# Mutational analysis of a nanobody designed against an Undibacterium DUF6086 family protein

Target, a DUF6086 family protein from an unclassified Undibacterium: MGYWIGIGDKSIWQPSLTIGKLFIAQIRVMENVLKLESGFVEQASDMFDIHEDQLNVFIAKLCEFQTESRHVVLKSQLLPTLAIMIELFKRVNSGNFEKLLVSEELLAISAEVSKSMPS

Starting nanobody (VHH): EVQLVESGGGLVQPGGSLRLSCAASGRTFDIVVAGWFRQAPGKGRELVASIWIKSGSPYYPDSVEGRFTISRDNAKRMVYLQMNSLRAEDTAVYYCAAFVILGPTSTDLYWGQGTQVTVSS

Predicted complex (target, then binder):
Amino acid sequence: MGYWIGIGDKSIWQPSLTIGKLFIAQIRVMENVLKLESGFVEQASDMFDIHEDQLNVFIAKLCEFQTESRHVVLKSQLLPTLAIMIELFKRVNSGNFEKLLVSEELLAISAEVSKSMPS
Amino acid sequence: EVQLVESGGGLVQPGGSLRLSCAASGRTFDIVVAGWFRQAPGKGRELVASIWIKSGSPYYPDSVEGRFTISRDNAKRMVYLQMNSLRAEDTAVYYCAAFVILGPTSTDLYWGQGTQVTVSS
């Protein structure tokens, strides 16, 4: 009764139907803005596979875009999705290199959001 | 494919300064962001500074605010960390790290070997 987002047989995130719809829609808009595929590939109506290497490129570019922007409105619009994306990045990768990509503030926001992100 | 070599570590008195260098070789034009981490005994690695290679935009956590400066020289393939007003709690092994985009579906993370910084009277 929700979305399944995973890699092969491994579940990475199982949001509610509403949260999943919103997240994927936001990702598709950001794909269009960046002209990049995100690595979220629909397998069925509520089931998405993560293509790890595409995801890692996409997150890095999105973080660069957010960090380099001087527009307060743009940064505010990206923040909620970025917080979720950073947690997904951590679940897909090992090590601490998400700290290279984002500020302590965003990492803290991501950590709070992660408490409500069931795998 | 990218190799990172740190230098400039050593022993310094409290209040002193050191400049760390990170030399990158290989396919260094693909580095997107680089940074310095440190690891004290019994602790995890902690970020002390990062820099977006294209723009030169730096980031510093609160713990080092005002004392450390990160910079890069893209022509020389170098990343630097200037550390001033050093304190005993800055004692650690300092690691250079780089996040690299190798292609539209390929990334990697590289670490240097580390350089020891010891702040002691």

The site comprised a helical stretch of the target, Asp53 to Glu68, and a second segment, Phe97 to Glu104. Nanobody Trp52 in CDR2 and Phe99 in CDR3 each bridged the two, while nanobody Val33 and Phe37 rested against target Leu100. Numbering is sequential along each chain rather than by an antibody scheme, and all mutations were in the nanobody. Each variant was compared with its parent, the best design up to that point. All structures were predicted and all effects computed at the interface, not measured.

## V33Q, F99N, G103S and L109F

Together, V33Q, F99N, G103S and L109F were predicted to destabilize the complex. The new Gln33 and Asn99 formed hydrogen bonds to the target backbone, but gave up contacts with target Leu100, Ala60 and Phe97. Polar bonds may have compensated poorly for the lost nonpolar packing.

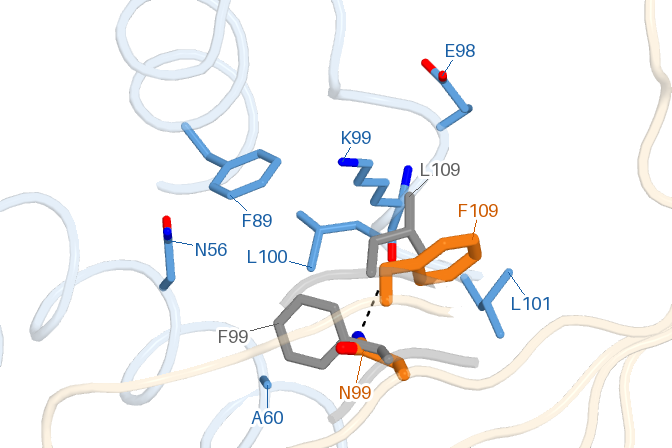
F99N and L109F near target Ala60, Lys99 and Leu101, with old side chains gray, new ones orange and target residues blue. These views use one predicted model apiece and draw its polar contacts as dashes; the discussion ignores those that don't recur across predictions.

## V33L, A34L, W52F and Y59L

By the model, a variant carrying V33L, A34L, W52F and Y59L was far less likely to bind. The smaller ring at position 52 no longer reached target Thr67, and Leu59 lacked tyrosine's hydrogen bond to the backbone of target Glu104. These losses may have outweighed the added contact between Leu33 and target Leu101.

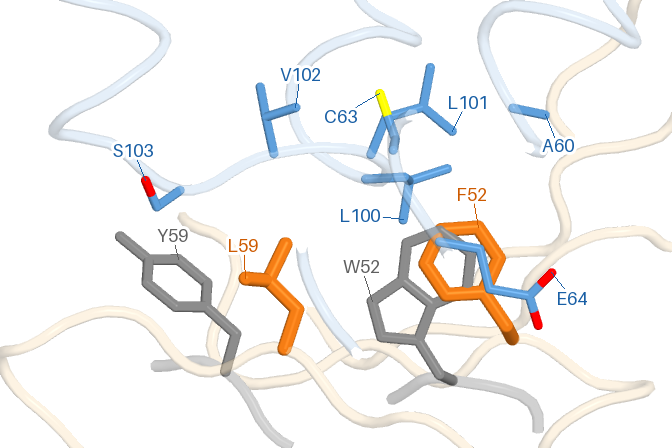
W52F and Y59L beside target Cys63, Glu64, Leu101 and Val102.

## Y59F and L109I

Pairing Y59F with L109I was predicted to destabilize the complex. Ile109 still touched target Phe97, whereas Phe59 stayed beside target Ser103 and Glu104 without the backbone hydrogen bond. The missing hydroxyl was a plausible cause, although nanobody Ser57 also lost its bond to target Glu68.

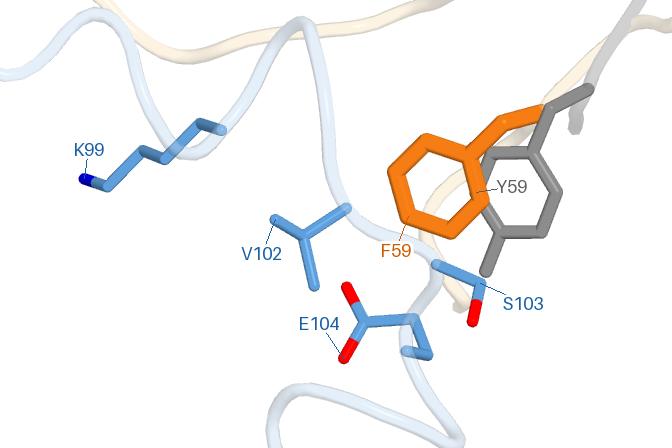
Y59F beside target Ser103 and Glu104.

## S50M, K54T, Y59R and I101W

With S50M, K54T, Y59R and I101W, modelled binding became less likely. Arg59 bonded to the target backbone at Lys99, Leu100 and Val102, but nanobody positions 59, 61 and 62 all lost contact with target Glu104. The bulkier Trp101 remained against target Lys61 and lost target Val57.

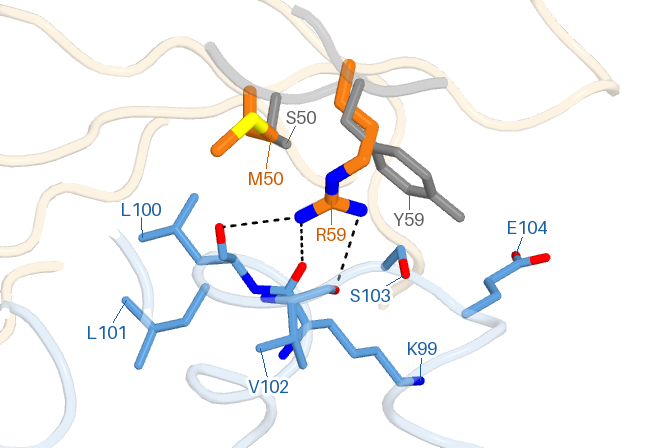
Y59R and S50M along target Lys99 to Glu104.

## A97L, A98L, I101W and L109W

The CDR3 mutations A97L, A98L, I101W and L109W were predicted to destabilize the complex strongly. Leu97 and Trp109 added hydrophobic contacts around target Phe97 and Leu100, yet nanobody Tyr59 and Pro61 lost theirs with the target's Ser103 and Glu104. Bulk on one side of the interface may have displaced the other side.

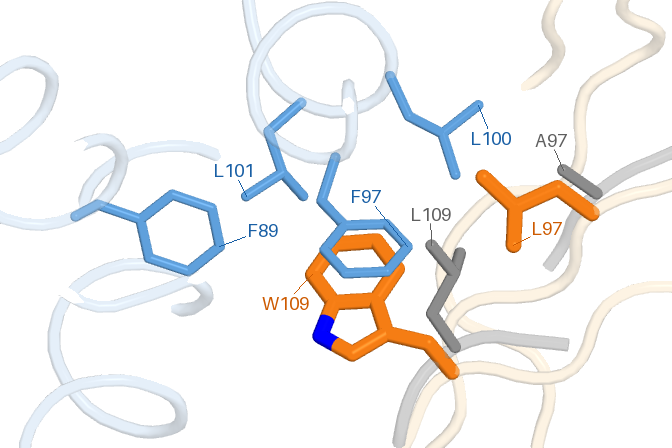
L109W and A97L near target Phe89, Phe97, Leu100 and Leu101.

## W52N, S55N, A98W and S106K

Combining W52N, S55N, A98W and S106K made binding far less likely in the model. The variant could not be placed reliably, so its contacts were unknown. In the parent, Trp52 had covered target Cys63, Glu64, Thr67 and Leu101, a surface that a small, polar asparagine would be unlikely to span.

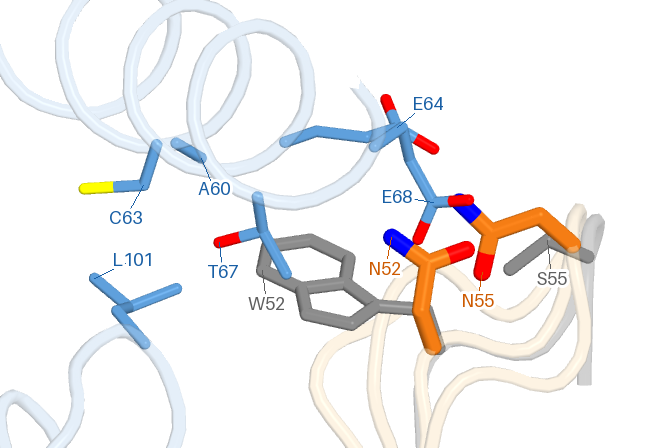
W52N and S55N laid onto the parent's pose, near target Cys63, Glu64, Thr67 and Glu68.

## F99L and T105S

F99L and T105S were jointly predicted to stabilize the complex, and this variant became the parent. Leu99 kept a hydrophobic contact with target Phe97 but lost target Ala60. Ser105 touched target Asp53 as well as Gln54, perhaps because it fitted more closely without threonine's methyl group. Neither mutation was tested alone.

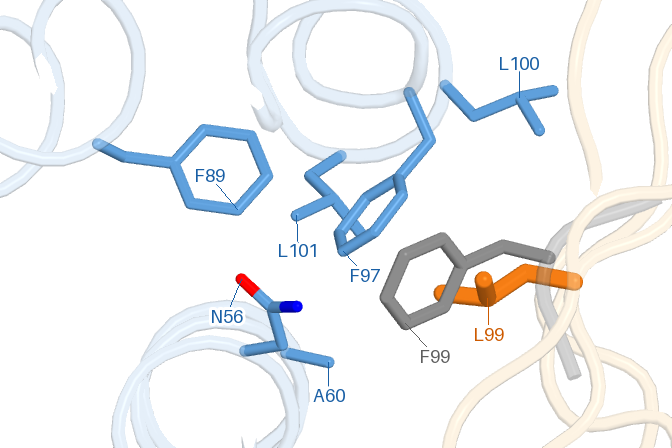
F99L near target Ala60, Phe97 and Leu101.

## V32I, G56S, L99F and T107S

A variant with V32I, G56S, T107S and the reversion L99F was more likely to bind, by the model, and was carried forward with Ser105 retained. The longer Ile32 reached target Ala60, and the restored Phe99 lay against target Ala60, Phe97 and Leu101. Ser107 exchanged threonine's packing for a hydrogen bond to target Asn56, while the new Ser56 made no consistent contact.

Nanobody Lys54 also formed a salt bridge with target Glu68, which lost its hydrogen bonds to nanobody Ser55 and Ser57. The gain could not be assigned to any one mutation.

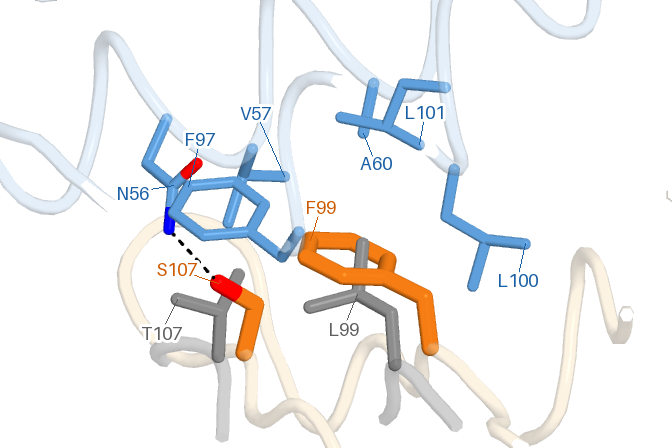
L99F and T107S near target Asn56, Ala60, Phe97 and Leu101.

## S50I

On its own, S50I was predicted to destabilize the complex severely. Serine had only grazed target Leu100, whereas isoleucine packed against it, so the contacts did not explain the result. The position may have too little room for a larger side chain.

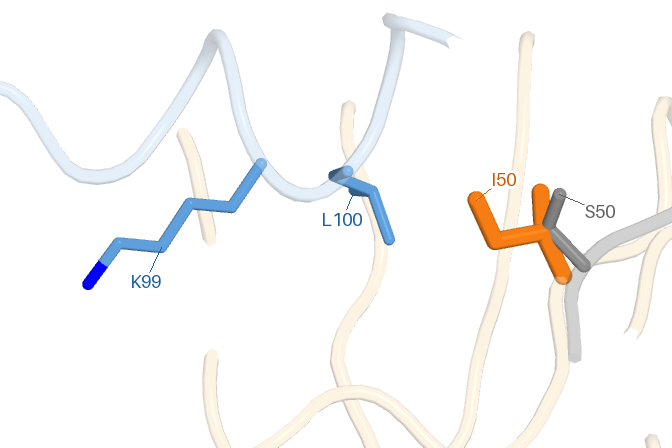
S50I beside target Lys99 and Leu100.

## A34M

The CDR1 mutation A34M was predicted to stabilize the complex and entered the parent. Like alanine, methionine made only marginal contact with target Leu100, and elsewhere nanobody Asp62 came close to the like-charged target Glu104. Neither observation explained the gain, which may have arisen indirectly through packing within the nanobody.

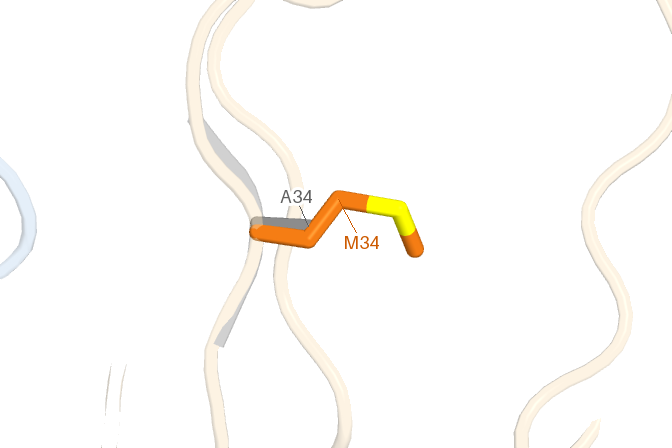
A34M, with no target residue close enough to be drawn.

## G35R and F99W

G35R with F99W left the nanobody far less likely to bind, by the model. No dependable pose emerged. Arginine introduced bulk and charge where glycine had bordered target Leu100, and tryptophan may have been too large for Phe99's place among target Ala60, Glu98 and Leu101.

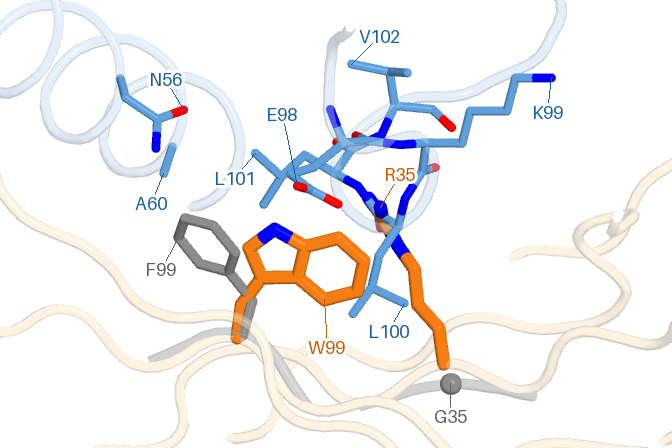
F99W and G35R laid onto the parent's pose, near target Ala60, Leu100 and Leu101.

## F99Y

Adding a hydroxyl through F99Y was predicted to destabilize the complex. The ring still met target Ala60 and Leu101 but lost target Glu98, and nanobody Ser55 and Ser57 lost their hydrogen bonds to target Thr67. This single mutation suggested that a polar group was poorly accommodated in the largely nonpolar patch.

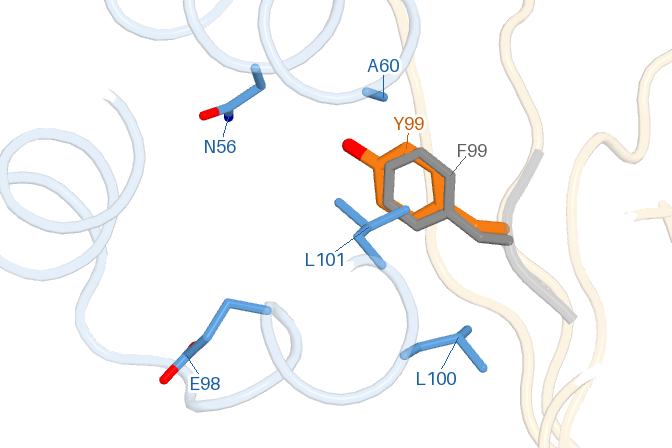
F99Y among target Ala60, Glu98 and Leu101.

## S105G

S105G left the predicted stability of the complex essentially unchanged, and the parent was kept. Glycine only skimmed target Asp53 and Gln54, where serine had packed, while nanobody Pro104 gained a contact with target Leu36. Either the serine contributed little or the new contact offset its loss.

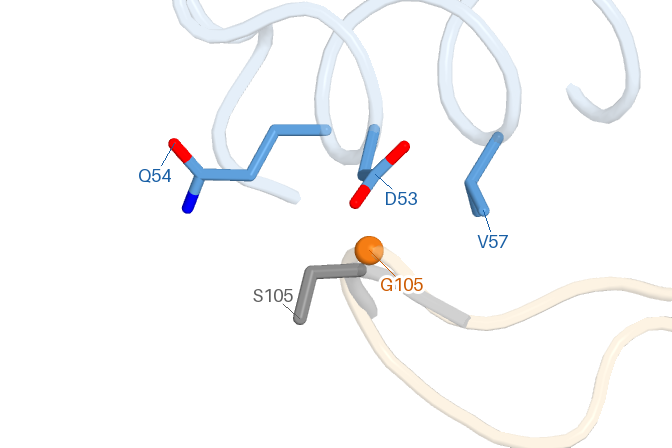
S105G beside target Asp53, Gln54 and Val57.

## S106G and S107A

The double mutation S106G and S107A was predicted to destabilize the complex greatly. Ala107 touched target Asn56 and Val57 but could not keep serine's hydrogen bond to Asn56, and the salt bridge from nanobody Lys54 to target Glu68 disappeared. Glycine at position 106 may also have loosened the loop.

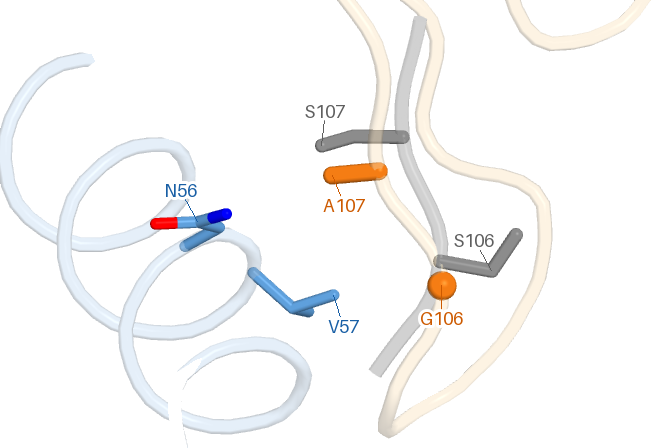
S107A and S106G beside target Asn56 and Val57.

## F99D and P104R

After F99D and P104R, binding was far less likely according to the model. The variant's position on the target was too uncertain to assign contacts. Aspartate would put a negative charge beside target Leu101 and the acidic Glu98, and removing the proline may have altered the shape of CDR3.

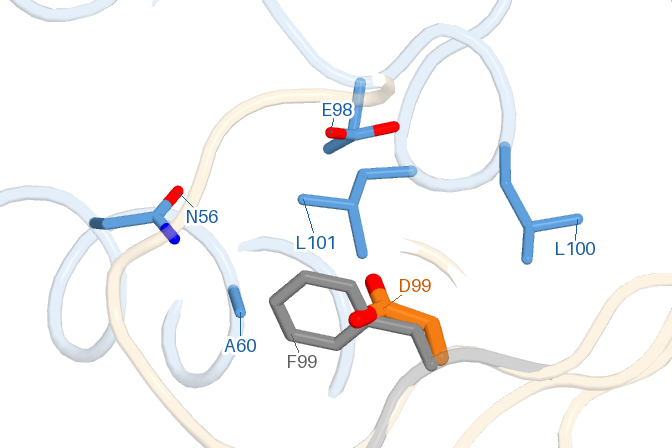
F99D laid onto the parent's pose, near target Ala60, Glu98 and Leu101.

## Y59F, F99S, S105A and L109I

For Y59F, F99S, S105A and L109I, the prediction was a large destabilization of the complex. Ser99 lost the ring's contacts with target Ala60, Glu98 and Leu101, and Phe59 again lacked the bond to the backbone of target Glu104. Ala105 preserved serine's contacts, which made it a less likely cause.

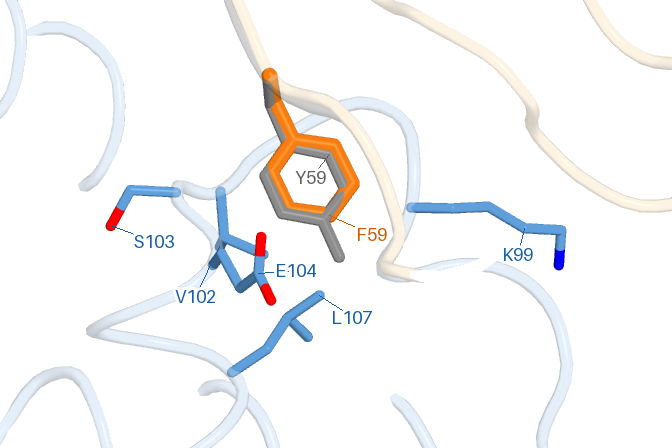
Y59F near target Ser103 and Glu104, with the parent laid onto the variant's pose.

## I101L and S105P

The variant bearing I101L and S105P was much less likely to bind, by the model. Leu101 kept target Val57 but lost target Lys61, and Pro105 withdrew from target Gln54 and scarcely met Asp53. CDR2 also lost its hydrogen bonds to target Thr67. Altered branching, proline's constrained backbone or both may have shifted the fit along the helix.

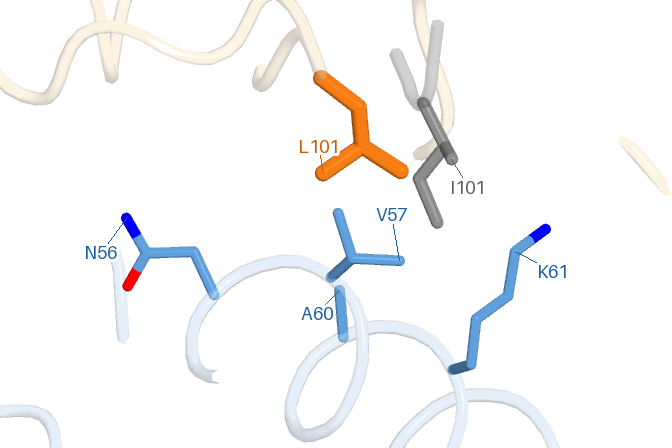
I101L beside target Val57, Ala60 and Lys61.

## S106N and L109R

With S106N and L109R, the nanobody was about as likely to bind in the model as the parent, which was retained. Arg109 lay against target Phe97 instead of Glu98, and nanobody framework residues Arg45 and Leu47 gained contacts with target Lys99. These may have balanced the lost salt bridge to target Glu68 and a lost hydrogen bond to target Thr67.

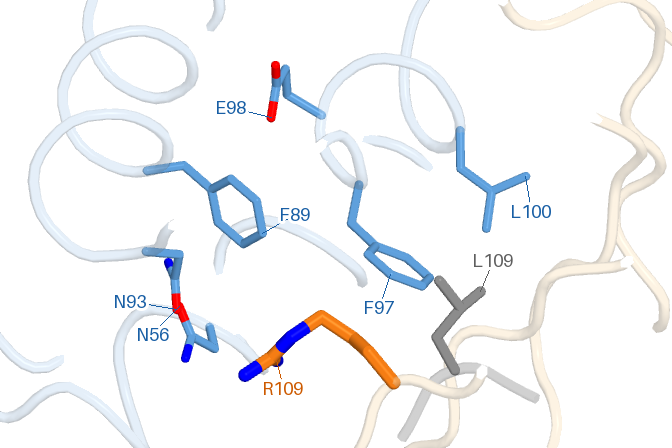
L109R near target Phe97, Glu98 and Leu100.

## A98G and F99Y

A98G combined with F99Y was predicted to destabilize the complex. Tyr99 contacted target Ala60 and Phe97 but no longer Glu98 or Leu101, and CDR2 contacts with target Thr67 were lost. Any flexibility added by the neighboring glycine was apparently not enough to offset the tyrosine.

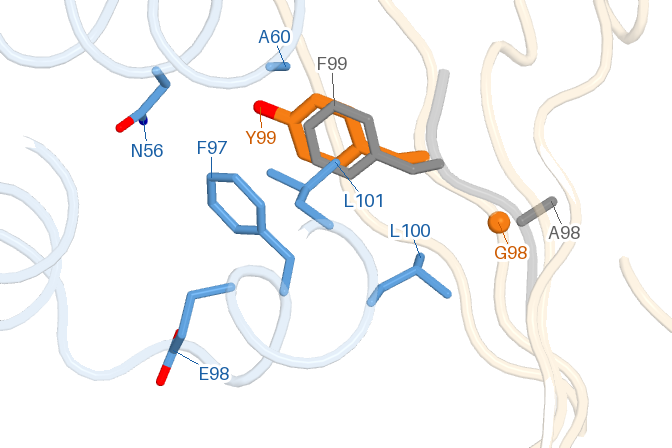
F99Y and A98G near target Ala60, Phe97 and Leu101.

## Final design: V32I, A34M, G56S, T105S and T107S

The best design overall had this sequence: EVQLVESGGGLVQPGGSLRLSCAASGRTFDIIVMGWFRQAPGKGRELVASIWIKSSSPYYPDSVEGRFTISRDNAKRMVYLQMNSLRAEDTAVYYCAAFVILGPSSSDLYWGQGTQVTVSS

It carried V32I, A34M, G56S, T105S and T107S, with position 99 returned to phenylalanine. By the model, it was far more likely to bind than the starting nanobody, and its interface was predicted with confidence.

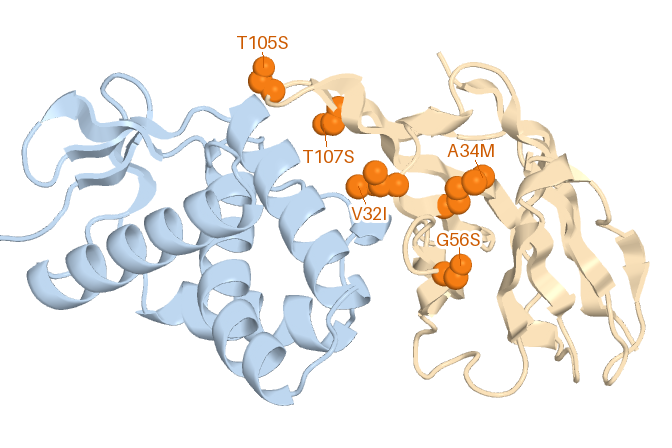
The final complex, with the target pale blue, the nanobody pale orange and side chains that differ from the start as orange spheres.

## What the predictions favored against this target

The predictions favored a closely fitted hydrophobic center. Nanobody Trp52 spanned target Cys63, Glu64, Thr67 and Leu101, nanobody Ile32 and Phe99 met at target Ala60, and nanobody Ile101 lay on target Val57 and Lys61. Nanobody Val33 and Phe37 covered target Leu100. Nanobody position 99 suited phenylalanine, and leucine appeared in one improved variant, but tyrosine was unfavorable even alone. Methionine was preferred to alanine at nanobody position 34 despite making little contact.

Around this center, the favored design used polar side chains. Nanobody Tyr59 bonded to the backbone of target Glu104, Ser107 to target Asn56, and Ser55 and Ser57 to target Thr67, while Lys54 paired with target Glu68. Support for these roles came from contacts and combined mutations, so their individual worth remained uncertain. Nanobody position 105 accepted serine or glycine, and positions 106 and 109 tolerated a joint polar change.

The predictions argued against isoleucine at nanobody position 50 and polar or charged residues at 99. They also disfavored variants that shrank Trp52, replaced Tyr59 or Ile101, removed the hydroxyl at 107 or crowded CDR3 with large side chains. Adding contacts was not in itself enough to improve predicted binding.